The target is ribonuclease VapC, the RNA-cleaving toxin of a toxin–antitoxin system. Its binding site here spans several helices and the neighbouring loops, where nonpolar side chains lie among acidic and basic ones.

Target sequence: MTLLYLDASAIAKLLRTEAETAALERWIGQHGGMRRVVTCDLAQTEVRRLLHRLGADEVERSAADALLNAIARVRLTPELMLEAGELAPGTALRSLDAIHAAAALKLGHGVSWFVTYDKRQGEVAADAGLPVASPR

The starting design was a 71-residue minibinder with three helices: MRKMTKKDEKKLERMKKEFAKFSRYFAGYDDEEVKGEFEDIGIPREDVKTGAKEALENMKNNIKEYKKQFE

Here is the predicted structure of the unmutated complex.
Amino acid sequence: MTLLYLDASAIAKLLRTEAETAALERWIGQHGGMRRVVTCDLAQTEVRRLLHRLGADEVERSAADALLNAIARVRLTPELMLEAGELAPGTALRSLDAIHAAAALKLGHGVSWFVTYDKRQGEVAADAGLPVASPR
Amino acid sequence: MRKMTKKDEKKLERMKKEFAKFSRYFAGYDDEEVKGEFEDIGIPREDVKTGAKEALENMKNNIKEYKKQFE
Repeated sequence: MTLLYLDASAIAKLLRTEAETAALERWIGQHGGMRRVVTCDLAQTEVRRLLHRLGADEVERSAADALLNAIARVRLTPELMLEAGELAPGTALRSLDAIHAAAALKLGHGVSWFVTYDKRQGEVAADAGLPVASPR
Repeated sequence: MRKMTKKDEKKLERMKKEFAKFSRYFAGYDDEEVKGEFEDIGIPREDVKTGAKEALENMKNNIKEYKKQFE
């Protein structure tokens, strides 16, 4: 079973053509294609806020809606949020990084890769035992 | 209705490129071989397939509606 968990930084590469976009697209194709991509509800908030910061127009916003409606999302239930709050107790782990990690861990053995381009998120995911990829 | 400027043409081309890109991304979502894998992990497959279908239809309709402004 191969699921590819993408955080907002990775999803952003699919929405805007950046240096890593072609490599990411090829890597996803090599690992079963977009139909295996999952994320969580937090990514919807993060992507929309990112697009506002970047001055995105309606074409870009519509594309983001299209992509996010076509990928599976782990729900941010009260149980998941409590689990995220319990990750790595006693550390200065950022709340949003904990939420993504908890969402990916919820999928268990189904997650083959945690895909991110955010250094802190990658460290959090790796420390949680998730295999991390940042295709270039 | 008005004539399409160069800026309008560029926007239409971006919309078409996005539609072509997402058509490639979502190819094979209806493949029966792939359906079983989602169900094995408990993710609602009908929701994902419906989302992809609606996304492509919305993009196609957006192109159609944008073109209606012009000759």

Every structure and every change in binding below was predicted by computer, and none was measured in the lab. Each design was made from, and compared with, the reference: the best design so far, initially the starting one.

## Design 1: R14→Y/Y25→M

Both edits fell on binder helix 1. R14 had formed a salt bridge with target D57 and rested on V59, while binder Y25 had lain against target L14, E25 and M34, hydrogen bonding to E25. The variant was predicted to bind far worse and was dropped.

Binder Y14 touched target V59 and E60 without a salt bridge, and binder K11 lost its bridge to target E58. Binder M25 kept the tyrosine's neighbours but not its hydrogen bond. Lost polar contacts may have been the cost, though this design alone could not separate the edits.

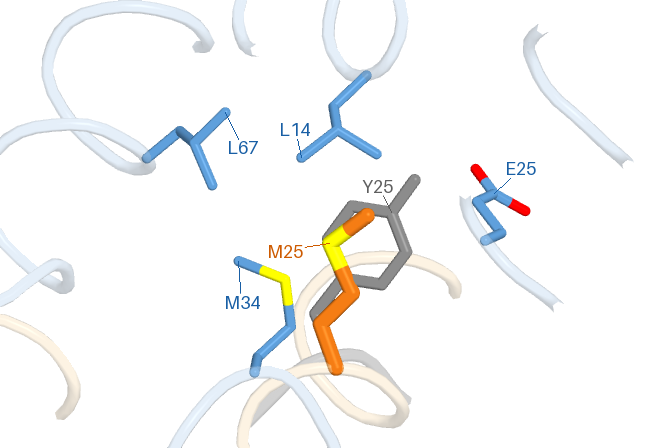
Y25→M is shown near target L14, E25, M34 and L67, with the old side chain gray, the new one orange and target residues blue. These views use one predicted model apiece and draw its polar contacts as dashes; the text follows the consensus of the predictions, so the two can differ.

## Design 2: K11→R

K11, on binder helix 1, had touched target E58 and V59 and paired its charge with E58. K11→R appeared inconsequential for predicted binding, so the reference stood.

The arginine kept only the contact with target V59. The salt bridge therefore seemed dispensable, as charge pairs open to water often are.

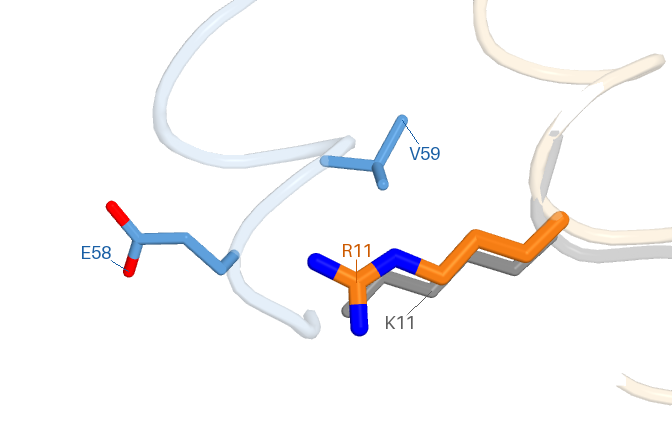
K11→R is shown beside target E58 and V59.

## Design 3: F38→D/A55→F

F38, on binder helix 2, had only grazed target R35 and A72, and A55, on binder helix 3, had sat against target A66. In the prediction, the pair compromised binding severely, and neither edit was kept.

Binder D38 found no stable partner. Binder F55 spread over target S62, A63 and A66, while helix 1 lost contacts with target V59 and A66. The new ring may have crowded that helix, or the aspartate may have removed useful nonpolar bulk.

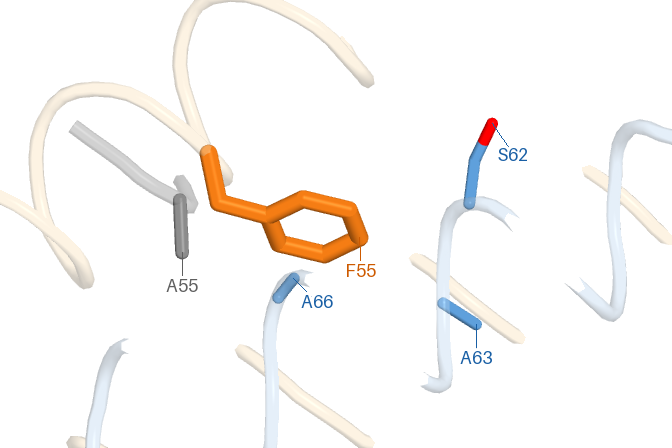
A55→F is shown with target S62, A63 and A66.

## Design 4: D40→P

D40, on binder helix 2, had leaned on target M1. Grafting D40→P onto the reference left its modelled grip about the same, and the edit was set aside.

The proline made no lasting target contact, suggesting that the aspartate's had contributed little. Proline often disturbs helices, but may have been tolerated this near the end of one.

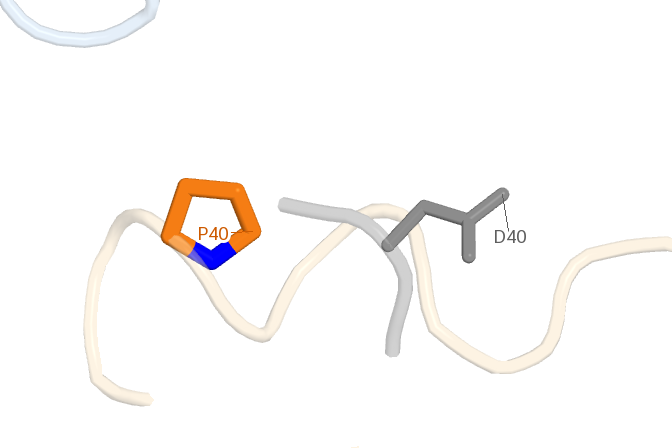
D40→P is shown with the old binder laid onto the new pose and no target residue near enough to draw.

## Design 5: F26→N

F26, on binder helix 1, had nestled against target L67 and A70. F26→N pushed predicted binding downward, so the phenylalanine stayed.

The asparagine merely brushed target A70, and binder Y29 lost its hold on target M34. Fresh contacts from binder V48 and A52 did not make up the difference. A small polar amide was probably a poor cover for this greasy patch.

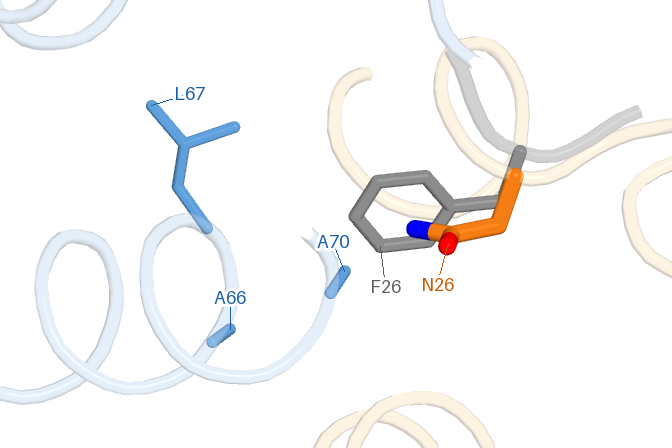
F26→N is shown facing target A66, L67 and A70.

## Design 6: F22→S/E37→Q

F22, on binder helix 1, had covered target A63, A66 and L67. E37, on binder helix 2, had touched target M1 and formed a salt bridge with target R36. Introducing both edits left the computed affinity essentially unchanged, and neither was carried forward.

Binder S22 scarcely reached target A66, but binder F26 now met that residue. Binder Q37 still touched target M1 and hydrogen bonded to R36. These substitute contacts may have cushioned the losses.

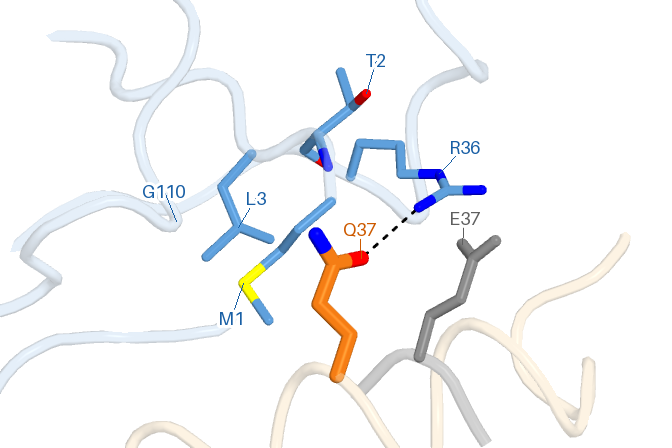
E37→Q is shown among target residues including M1, L3 and R36.

## Design 7: R14→Y

Binder R14, the partner of target D57 and V59, was now changed alone. The R14→Y variant was predicted to bind about as well as the reference, which remained in place.

The tyrosine stayed against target V59, while the salt bridges to target D57 and E58 disappeared. A large side chain apparently sufficed here without a charge. This pointed to Y25→M, alone or in combination, as the source of design 1's large loss.

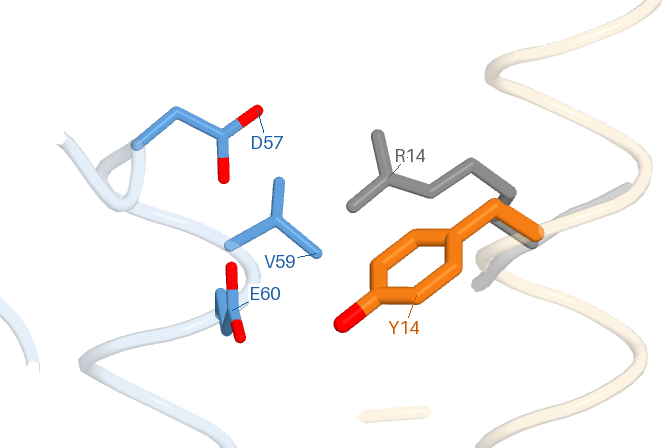
R14→Y is shown next to target D57, V59 and E60.

## Design 8: V48→M

V48, in the binder loop between helices 2 and 3, had rested on target A72. V48→M appeared to make little difference to modelled binding and was not retained.

The methionine met the same alanine, so its extra length seemed to buy nothing.

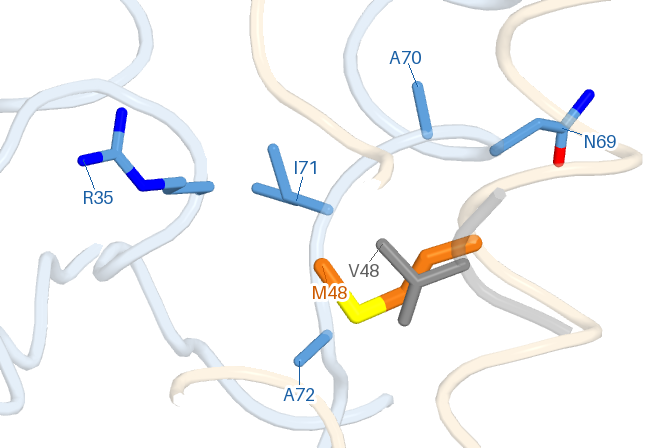
V48→M is shown with target R35 and N69 through A72.

## Design 9: A27→K/Y66→F

A27, in the loop after binder helix 1, had made only glancing contact with target R35, and Y66, on binder helix 3, had no consistent target contact. The prediction suggested that the pair compromised binding, and it was discarded.

The contacts stayed as they were and did not explain the result. Repulsion between the new lysine and target R35, or an effect on the binder's fold, remained conjecture.

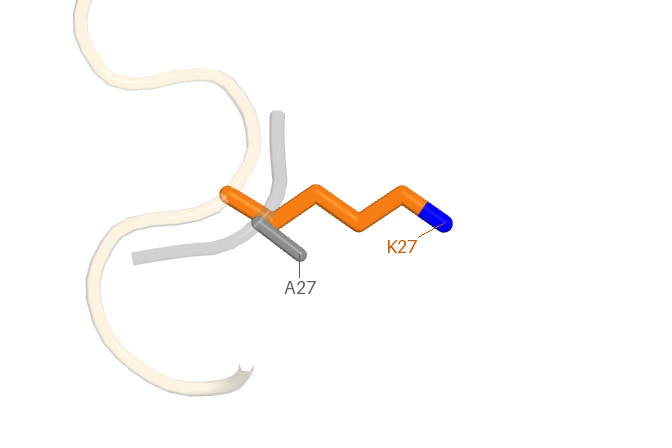
A27→K is shown with no target residue close enough to include.

## Design 10: E18→Y

E18, on binder helix 1, had hardly reached target V59 and A63. Grafting E18→Y onto the reference improved its predicted grip, and this design became the new reference.

The tyrosine settled against target L15, V59 and A63 and hydrogen bonded to the backbone of L15. An aromatic ring probably suited these nonpolar neighbours better than a carboxylate, which is costly to withdraw from water.

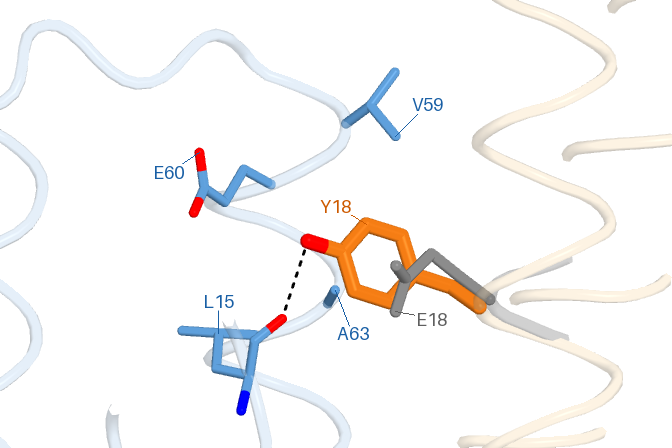
E18→Y is shown amid target L15, V59, E60 and A63.

## Design 11: D31→L

In the new reference, D31 on binder helix 2 had formed a salt bridge with target R35. D31→L moved computed binding upward and joined E18→Y in the reference.

The leucine itself had no persistent target contact. Elsewhere, binder Y18 reached target E60, binder F26 reached target M34, and binder K21 replaced Y18 in bonding to the backbone of target L15. Binder F22 lost target A66, and binder Y29 lost its hydrogen bond to target M34. The benefit was probably indirect, and the contacts gave no clear cause.

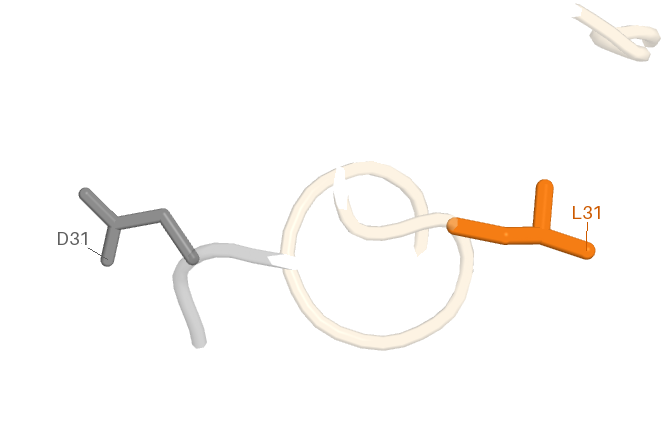
D31→L is shown with the old binder overlaid on the new pose and no target residue within drawing range.

## Design 12: L31→D/K49→R

Binder L31 had no regular target partner. K49, in the binder loop before helix 3, had formed a salt bridge with target D41, bonded backbone to backbone with target R73 and lain against R75. Introducing L31→D/K49→R increased the predicted affinity. This design became the reference, carrying E18→Y and K49→R with position 31 restored.

Binder D31 did not regain its salt bridge. Binder R49 kept the backbone bond and the contact with target R75, but lost target D41 and sat near the positive charges of R73 and R75. Only K49→R distinguished this design from design 10, so it earned the credit for the gain over that design, although its contacts did not explain why.

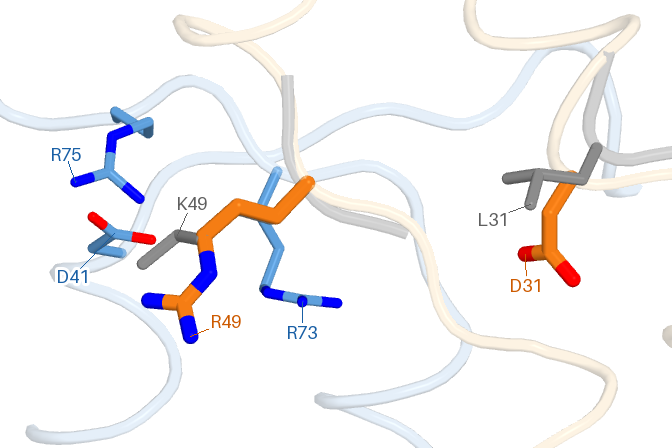
K49→R, made together with L31→D, is shown with target D41, R73 and R75.

## Design 13: F26→M

By now, binder F26 lay among target M34, L67, A70 and I71. The F26→M variant was predicted to bind far worse and was rejected.

The methionine held only target A70. The binder shifted on the target, and its E33 and E37 lost their salt bridges to target R35. Since asparagine had also fared poorly, this patch seemed to need a broad, rigid ring, with nonpolar character alone being insufficient.

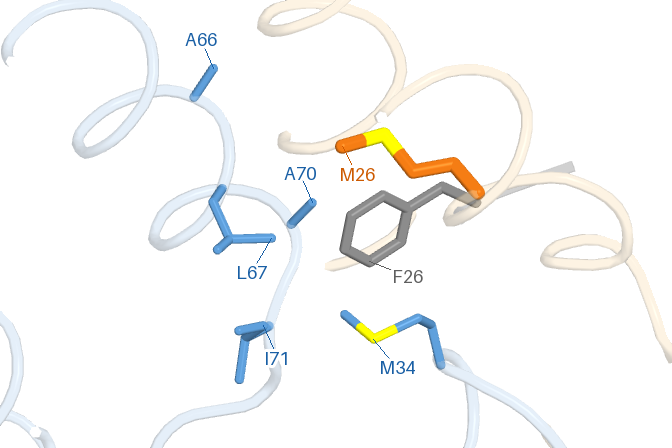
F26→M is shown against target M34, A66, L67, A70 and I71.

## Design 14: Y18→F

Binder Y18 had been resting on target V59, E60 and A63. Y18→F, which removed only the hydroxyl, appeared detrimental to modelled binding, so the tyrosine was kept.

The phenylalanine touched the same residues, while distant binder E46 lost a backbone hydrogen bond to target R75. The tyrosine's bond to target L15 was already absent from the reference, so the local contacts did not account for the drop. A polar tip may simply have suited this spot better.

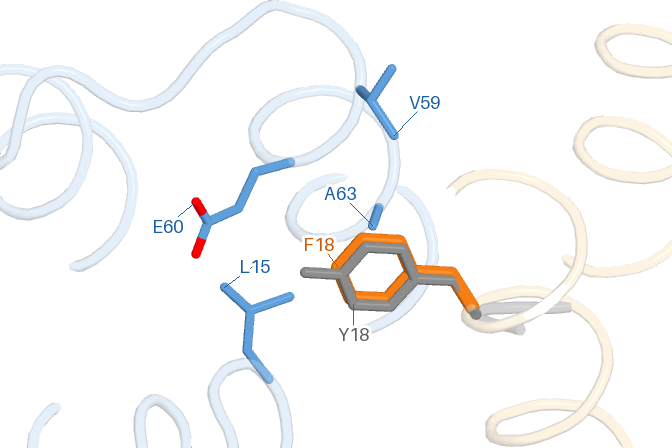
Y18→F is shown alongside target L15, V59, E60 and A63.

## Design 15: R14→V

Binder R14 had retained its salt bridge with target D57 and its contact with V59. According to the prediction, R14→V weakened binding sharply, and the reference held.

The valine only skimmed target V59, the binder's pose moved, and binder F26 came away from target M34 and I71. Tyrosine had given up the same salt bridge harmlessly, albeit in an earlier reference. Valine's short reach, or its poor fit to helices as a β-branched residue, was thus a likelier cause than lost charge.

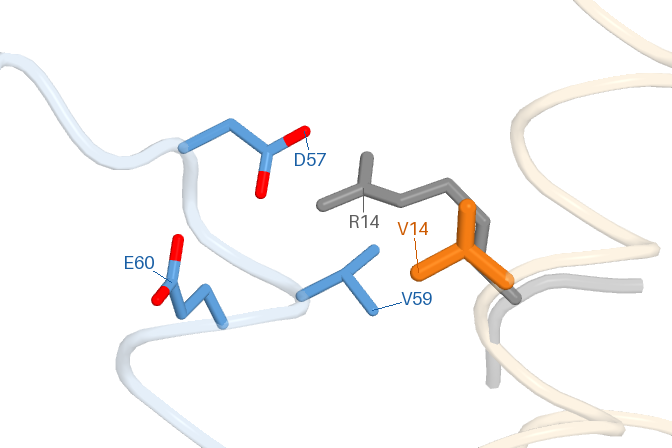
R14→V is shown near target D57, V59 and E60.

## Design 16: V48→I

In this reference, binder loop residue V48 had only faint contact with target A72, R73 and R75. Adding V48→I left the expected grip much as it was, and the edit was not adopted.

The isoleucine reached target V74 to no evident benefit. As with methionine, the position seemed indifferent to a somewhat larger nonpolar side chain.

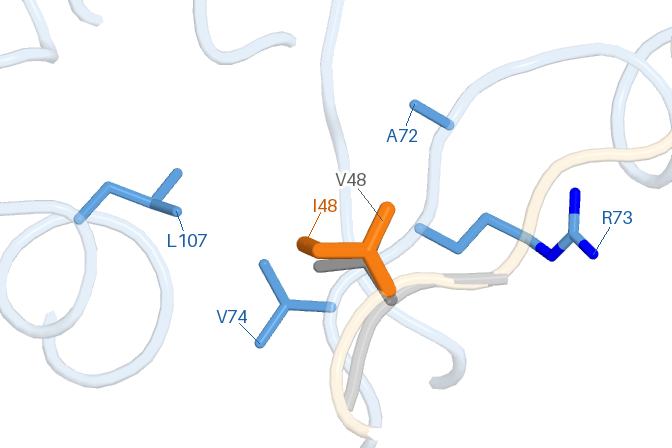
V48→I is shown with target A72, R73, V74 and L107.

## The best design and what the target favored

Design 12 was the best overall. It differed from the start by E18→Y/K49→R and was predicted to bind far better.

Final sequence: MRKMTKKDEKKLERMKKYFAKFSRYFAGYDDEEVKGEFEDIGIPREDVRTGAKEALENMKNNIKEYKKQFE

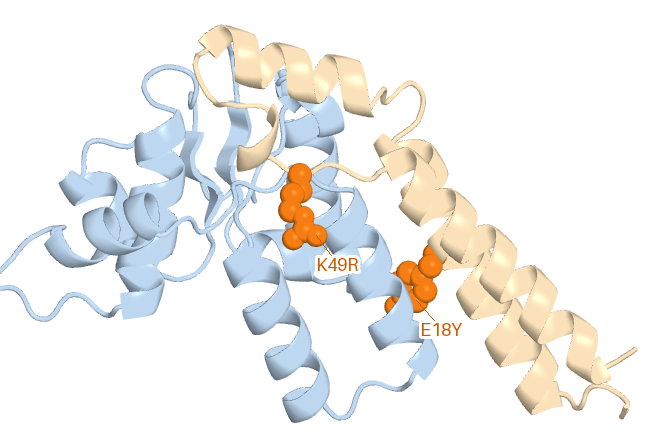
The final complex is shown with the target pale blue, the binder pale orange and the side chains from E18→Y/K49→R as orange spheres.

In this confidently predicted interface, binder helix 1 covered the target surface running from V59 to L67, A70 and M34. On binder helix 2, E33 and E37 paired with target R35, and binder F38 lay against target L3, V38, A72 and L107. Binder loop residues D47, R49 and G51 bonded backbone to backbone with target R75, R73 and N69, respectively.

The predictions favored large side chains along binder helix 1: tyrosine at 18, phenylalanine at 26, a long residue such as arginine or tyrosine at 14, and probably tyrosine at 25. They also preferred arginine to lysine at binder position 49. Keeping binder F38 and a small residue at 55 looked prudent, though these were only changed together. Binder positions 11, 40 and 48 tolerated the edits tried, as did 22 and 37 jointly, and several salt bridges appeared expendable. The edits most clearly to avoid were those that pulled helix 1 side chains off the target's nonpolar surface, by shortening residue 14 or removing the ring at 26.